# Shaping a minibinder for a nuclear transport factor 2 family protein

The target is a bacterial protein of the nuclear transport factor 2 family. Its binding site combines aromatic and other nonpolar side chains from strands and helices with a rim rich in arginine and lysine.

Target sequence: MKVRIAVLVLALAWPAGLNAQEAADSAGITQAALDYIEGWYEGNADRMTRALHPDLVKRIVADRDGSSRIQGMTAEQLIAYTAGGGGSRTPAEKRRAEVKILDVFGNAASVRVDAAEWIDYLQIGKVDGEWKILNVLWEFRPEVKAKMMERQKQAED

The starting binder, a helical protein of 89 residues: DDDEEEREAFRRMFEFFKKELEKEIKDVPPEEKERAERRFERAFKDFEREVENDDFDDEEVFFYLYFFFNRIVEEARDDEERRRRRRKR

The binder's third helix lies across the target's Trp40, Trp118, Trp138 and Phe140. Its first helix meets the target around Tyr81, and its second reaches the target's Arg151. All structures and binding effects here are computed, and only experiments could confirm them. Every mutation is in the binder, and each trial starts from, and is compared with, the best design so far.

## The flanking helices

Q: In trial 1, D46F replaces a second-helix aspartate that has no lasting contact with the target. What does a ring do here?

A: The modelled interaction stays about the same, and the mutation is dropped. Phe46 rests against the target's Gln154 and Ala155, and binder Arg39 pairs with target Glu156. Some third-helix contacts disappear, which may offset the gains.

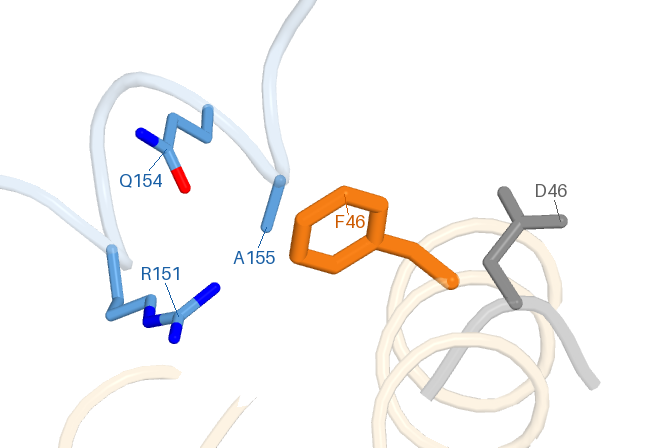
D46F near target Arg151, Gln154 and Ala155, with the old side chain gray, the new one orange and target residues blue. These views use one predicted model apiece and draw its polar contacts as dashes; the discussion ignores those that don't recur across predictions.

Q: Binder Ala9, in the first helix, just grazes target Gly84. How does A9S fare in trial 2?

A: It performs much like the starting design in silico, so alanine stays. Ser9 hydrogen bonds to target Arg89, perhaps only replacing bonds that both would make with water.

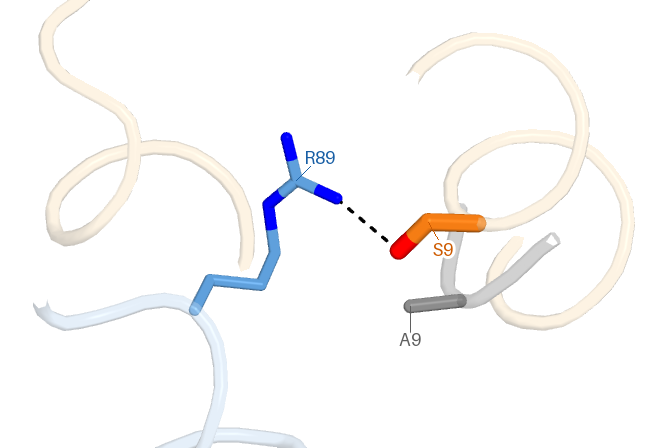
A9S beside target Arg89, with the old binder overlaid on the new pose.

## The aromatic center and its border

Q: Binder Phe63, in the third helix, lies against target Trp118, Trp138, Phe140 and Met148. What follows from F63P in trial 3?

A: The mutation is expected to help and is carried forward. Pro63 keeps target Phe140 and Met148 but trades the tryptophans for Glu117 and Val144. Binder Phe62 now reaches target Trp118, and binder Glu59 no longer sits near the like charge of target Glu117. Proline often disrupts helices, but near this helix's start it may be tolerated and let its neighbors settle more comfortably.

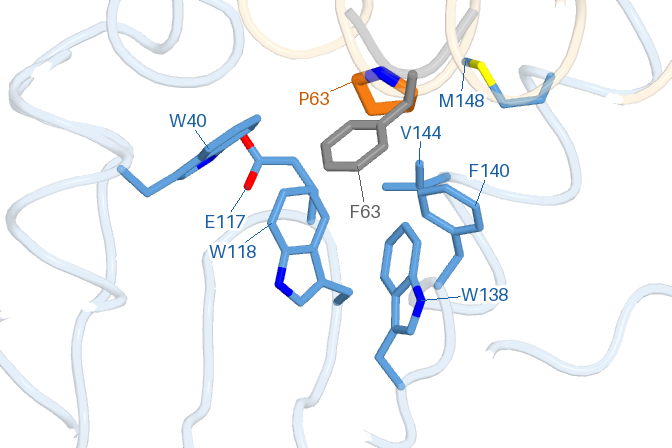
F63P among target Trp40, Glu117, Trp118, Trp138, Phe140, Val144 and Met148.

Q: Trial 4 combines M13D, D58G and D78R. Binder Met13 brushes target Gly84, Asp58 touches target Pro91 and forms a salt bridge with Arg89, and Asp78 pairs with target Arg64 and Arg69. What is the net effect?

A: The modelled interaction gets weaker, and the set is discarded. Asp13 gains target Tyr81 and a salt bridge to Arg89, but Gly58 loses its bridge and Arg78 puts a positive charge beside target Arg69. Removing acids that face arginines is a plausible cause, though no mutation is tested alone.

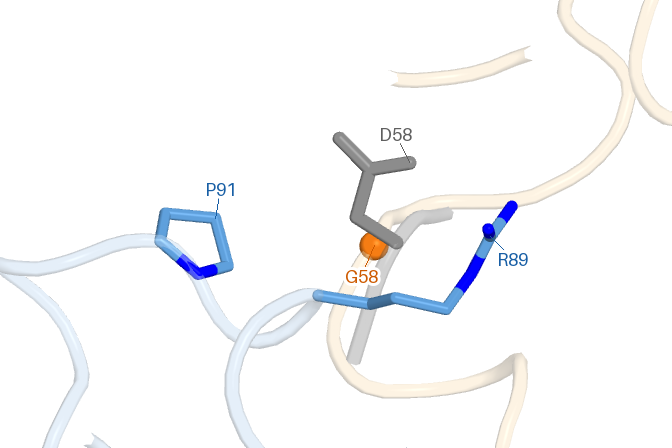
D58G beside target Arg89 and Pro91.

Q: Binder Tyr66, in the third helix, contacts target Met73, Tyr81 and Trp138. What happens when trial 5 enlarges it with Y66W?

A: The variant outperforms the best design so far in silico and replaces it. Trp66 gives up target Tyr81, keeps Met73 and Trp138, and adds Ile60, Phe140 and Gln71, with a hydrogen bond to the last. The broader indole probably covers this largely nonpolar strand surface more fully.

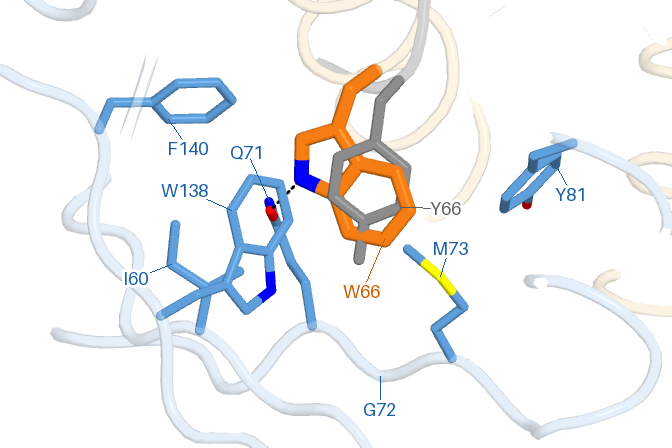
Y66W with target Ile60, Gln71, Met73, Tyr81, Trp138 and Phe140.

Q: In the first helix, binder Phe16 leans on target Ala80 and Tyr81. How does F16I do in trial 6?

A: The modelled interaction gets stronger, so isoleucine is kept. Ile16 touches the same residues, while binder Met13 settles against target Gly84. A smaller nonpolar side chain may let the helix sit closer, although the contacts reveal little.

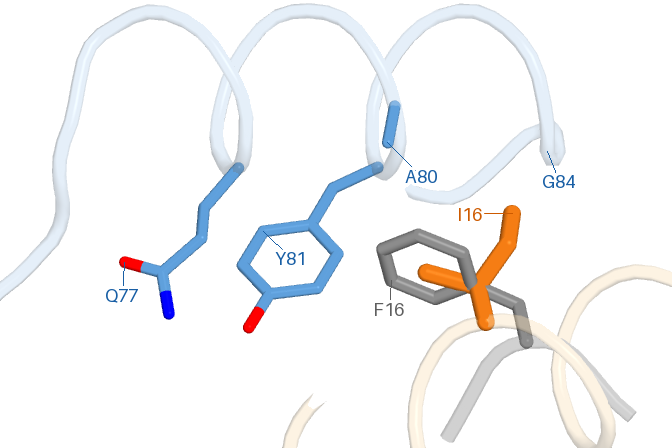
F16I near target Gln77, Ala80, Tyr81 and Gly84.

## The second helix and the adjoining loop

Q: Binder Asp57, in the loop before the third helix, makes only glancing contact with target Lys147. Does lengthening it with D57E matter in trial 7?

A: Little change is expected, and aspartate remains. Glu57 forms a salt bridge with target Lys94, but holding a flexible, well-hydrated side chain in place may cost as much as the pairing returns.

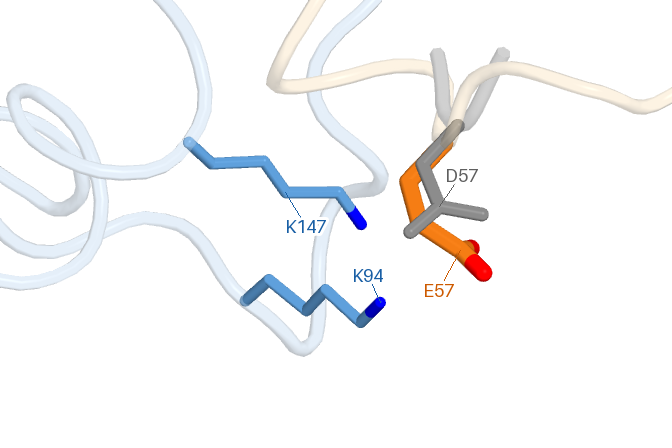
D57E with target Lys94 and Lys147.

Q: Trial 8 applies D46F to the updated binder, whose Asp46 still lacks a steady partner. What happens in this setting?

A: The two designs are about level in silico, and the mutation is set aside. Phe46 again meets target Gln154 and Ala155. Salt bridges form to target Arg151 and Glu156, but one to Arg89 goes, as does some packing by binder Tyr64, suggesting an even trade.

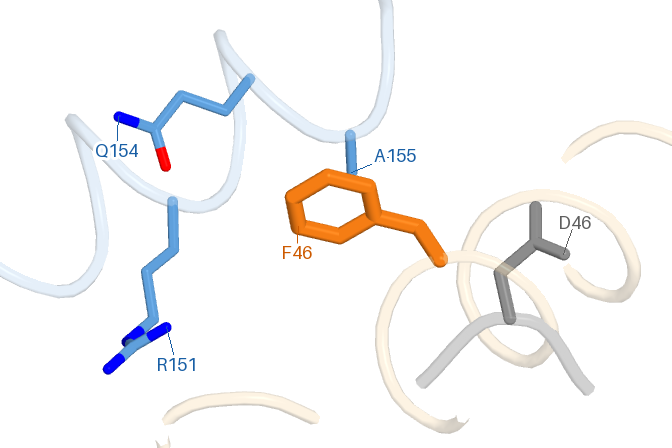
D46F beside target Arg151, Gln154 and Ala155.

Q: Binder Asp55, in the loop, has a backbone hydrogen bond to target Arg151. What does D55W do in trial 9?

A: It leaves the modelled interaction essentially unchanged and is not adopted. Trp55 makes the same bond, which probably explains why such a different side chain matters so little.

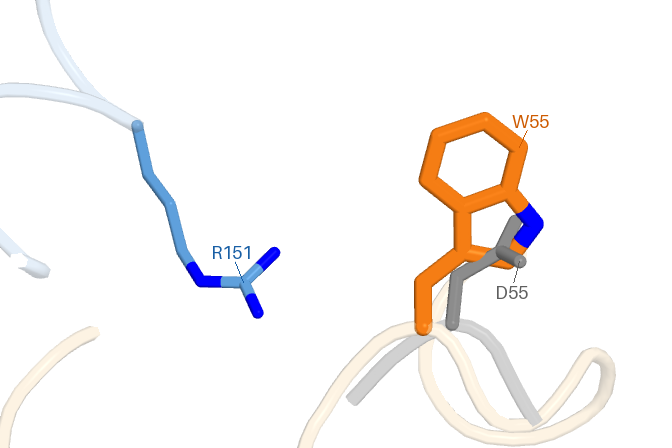
D55W next to target Arg151.

## Around the target's Tyr81 and Arg89

Q: Binder Phe62, in the third helix, nestles among target Trp40, Tyr81, Gly86 and Trp118. How does F62H compare in trial 10?

A: Histidine is expected to hurt, so phenylalanine stays. His62 loses target Trp118 while keeping the other neighbors, and some packing elsewhere slips. A smaller, more polar ring seems a poorer match for this aromatic pocket.

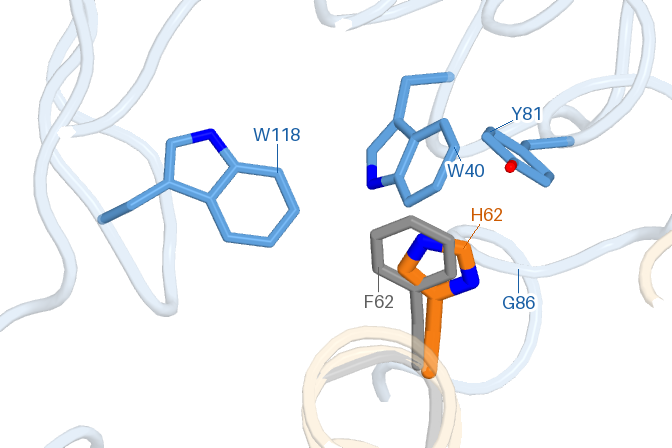
F62H among target Trp40, Tyr81, Gly86 and Trp118.

Q: Trial 11 joins D57E, F62S and D78F. Binder Asp57 skims target Lys147, Phe62 occupies the aromatic pocket, and Asp78 pairs with target Arg64 and Arg69. What results?

A: The modelled interaction gets far weaker, and none of the three is kept. Glu57 pairs with target Lys147, Ser62 swaps the pocket packing for hydrogen bonding to target Tyr81, and Phe78 forfeits the salt bridges. Since D57E alone is neutral, the emptied pocket and the missing acid are the likelier causes, in unknown proportion.

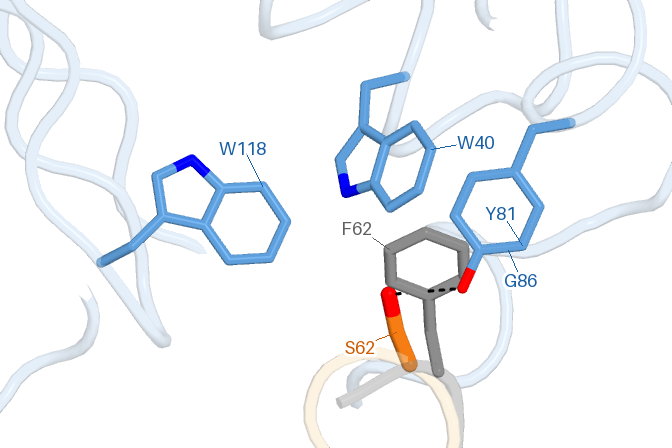
F62S among target Trp40, Tyr81, Gly86 and Trp118.

Q: Binder Phe17, in the first helix, rests on target Tyr81. What comes of F17Q in trial 12?

A: This variant underperforms in silico and is dropped. Gln17 still touches Tyr81 and adds a hydrogen bond to it, but that apparently cannot replace contact between aromatic rings.

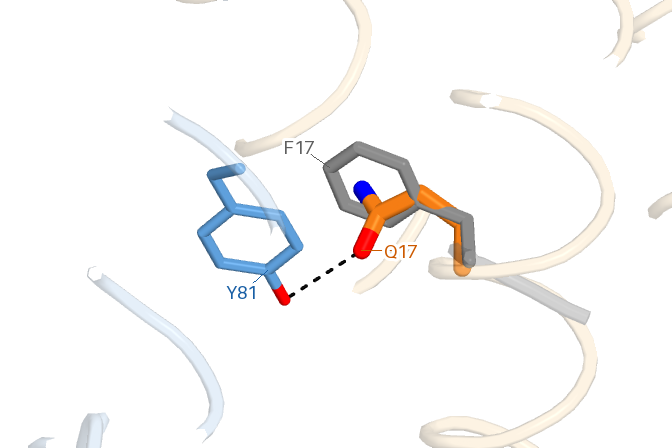
F17Q beside target Tyr81.

Q: Trial 13 makes A9P, where the binder's alanine lightly touches target Gly84. How does proline fare here?

A: It is expected neither to help nor to hurt, and alanine is retained. Pro9 lies against target Arg89 while binder Glu6 loses its salt bridge to that arginine, so the changes may cancel.

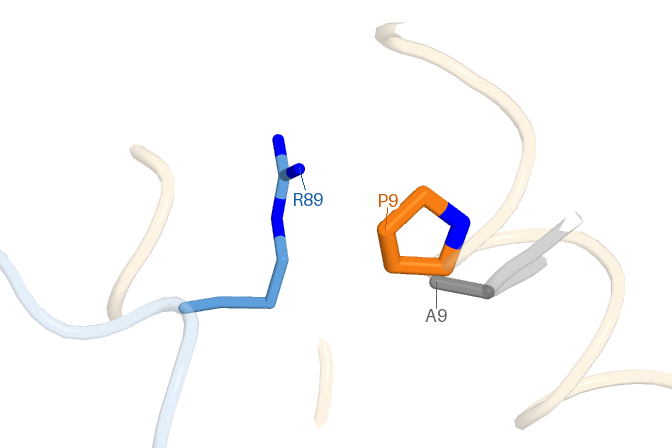
A9P next to target Arg89.

Q: In trial 14, F17Y adds a hydroxyl to the binder ring that meets target Tyr81. What is the effect?

A: The modelled interaction holds about steady, and Phe17 remains. Tyr17 preserves the contact with Tyr81. Together with the glutamine result, this suggests that the aromatic ring is what matters here.

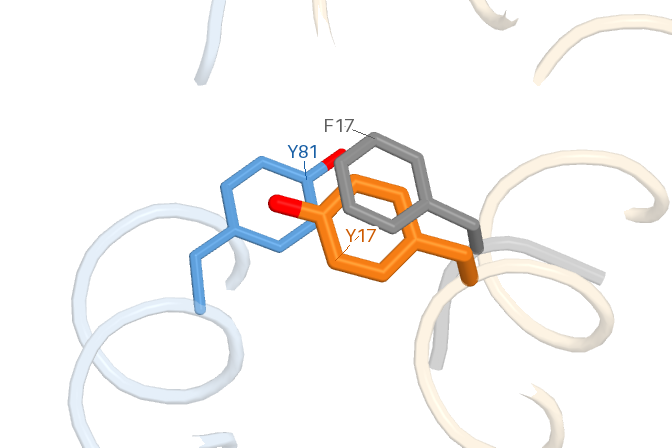
F17Y beside target Tyr81.

## The polar rim

Q: Binder Arg71, in the third helix, touches target Gln152 and forms a salt bridge with Glu156. What does R71V bring in trial 15?

A: There is no clear difference in silico, so arginine stays. Val71 loses the bridge but contacts target Arg64 and Gln152, while binder Glu50 pairs with target Arg151. The original bridge appears dispensable.

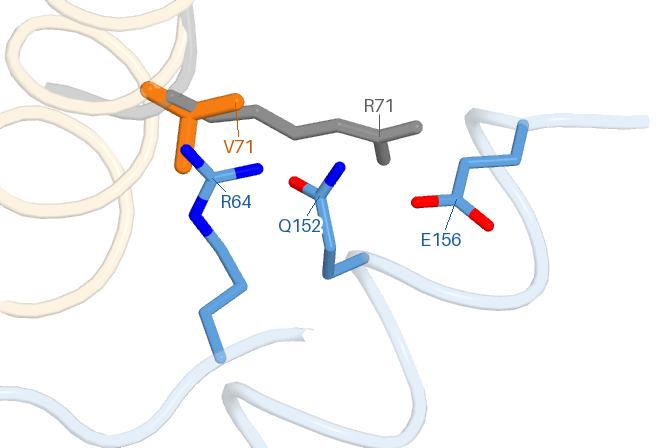
R71V with target Arg64, Gln152 and Glu156.

Q: Trial 16 combines A9V, D46F and Y64F, one in each helix. Binder Ala9 grazes target Gly84, Asp46 has no regular partner, and Tyr64 contacts target Met148, Arg151 and Gln152. How does the set do?

A: It outperforms the best design so far in silico, and all three mutations are carried forward. Val9 meets target Gly85 and Arg89, Phe46 covers target Gln154 and Ala155, and Phe64 keeps only target Arg151. Binder Arg12 also hydrogen bonds to the backbone of target Gly84, and binder Arg39 pairs with target Glu156. Added nonpolar contact at the edges may contribute, but no one mutation can take the credit, and D46F alone is neutral.

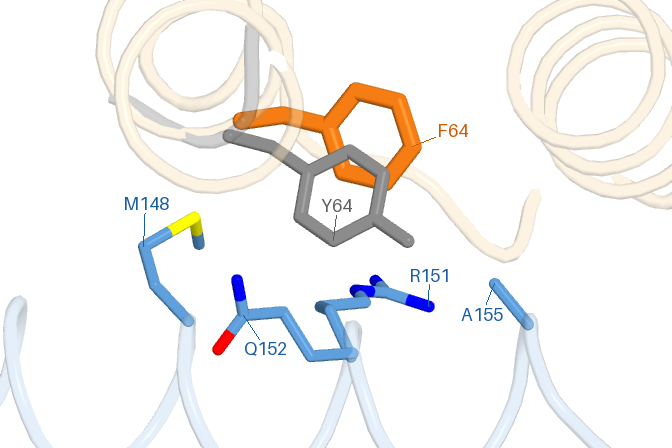
Y64F near target Met148, Arg151, Gln152 and Ala155.

Q: Trial 17 conserves charge with D2E, R42K and E74D. Binder Asp2 scarcely reaches target Arg89, Arg42 has no stable contact, and Glu74 pairs with target Arg64, touches Arg69 and hydrogen bonds to Gln71. What changes?

A: The modelled interaction is about as strong as before, and the set is not kept. Glu2 stays marginal, Lys42 hydrogen bonds to the backbone of target Glu156, and Asp74 merely touches target Arg64. These peripheral gains and losses may be small or may balance.

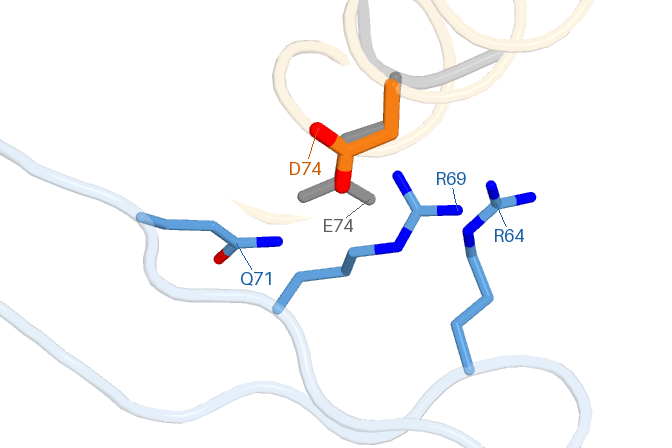
E74D with target Arg64, Arg69 and Gln71.

## The whole interface

The best design overall comes from trial 16 and carries A9V, F16I, D46F, F63P, Y64F and Y66W. It far outperforms the starting design in silico, and its interface is predicted with confidence.

Final sequence: DDDEEEREVFRRMFEIFKKELEKEIKDVPPEEKERAERRFERAFKFFEREVENDDFDDEEVFPFLWFFFNRIVEEARDDEERRRRRRKR

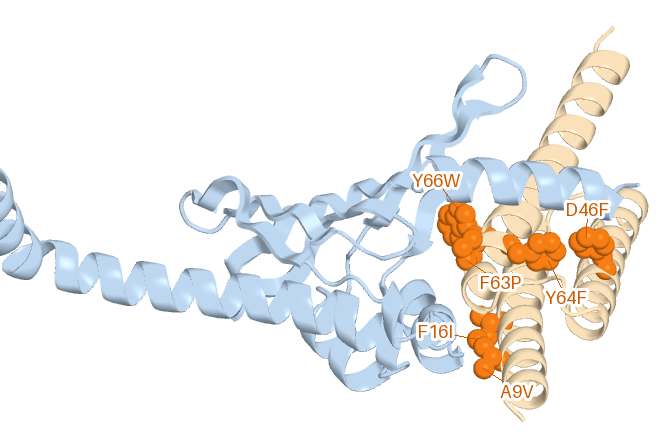
The final complex, with the target pale blue, the binder pale orange and side chains that differ from the start as orange spheres.

The predictions favor a nonpolar center with side chains sized to each position. On the binder's third helix, that means phenylalanine at 62 for the pocket by target Trp40 and Trp118, compact proline at 63, and tryptophan at 66 across the target's strands. Against target Tyr81, they favor isoleucine over phenylalanine at binder position 16 and an aromatic ring at 17. Binder Val9, Phe46 and Phe64 are supported only as a group.

Around this center, the models favor keeping acids opposite the target's basic rim, notably binder Asp58 by target Arg89 and binder Asp78 by target Arg64 and Arg69, though that evidence comes from combined mutations. An extra hydrogen bond or salt bridge at the edge is expected to add little. The changes to avoid, by these predictions, are stripping those acids and replacing the binder's rings at 17 or 62 with smaller, more polar side chains.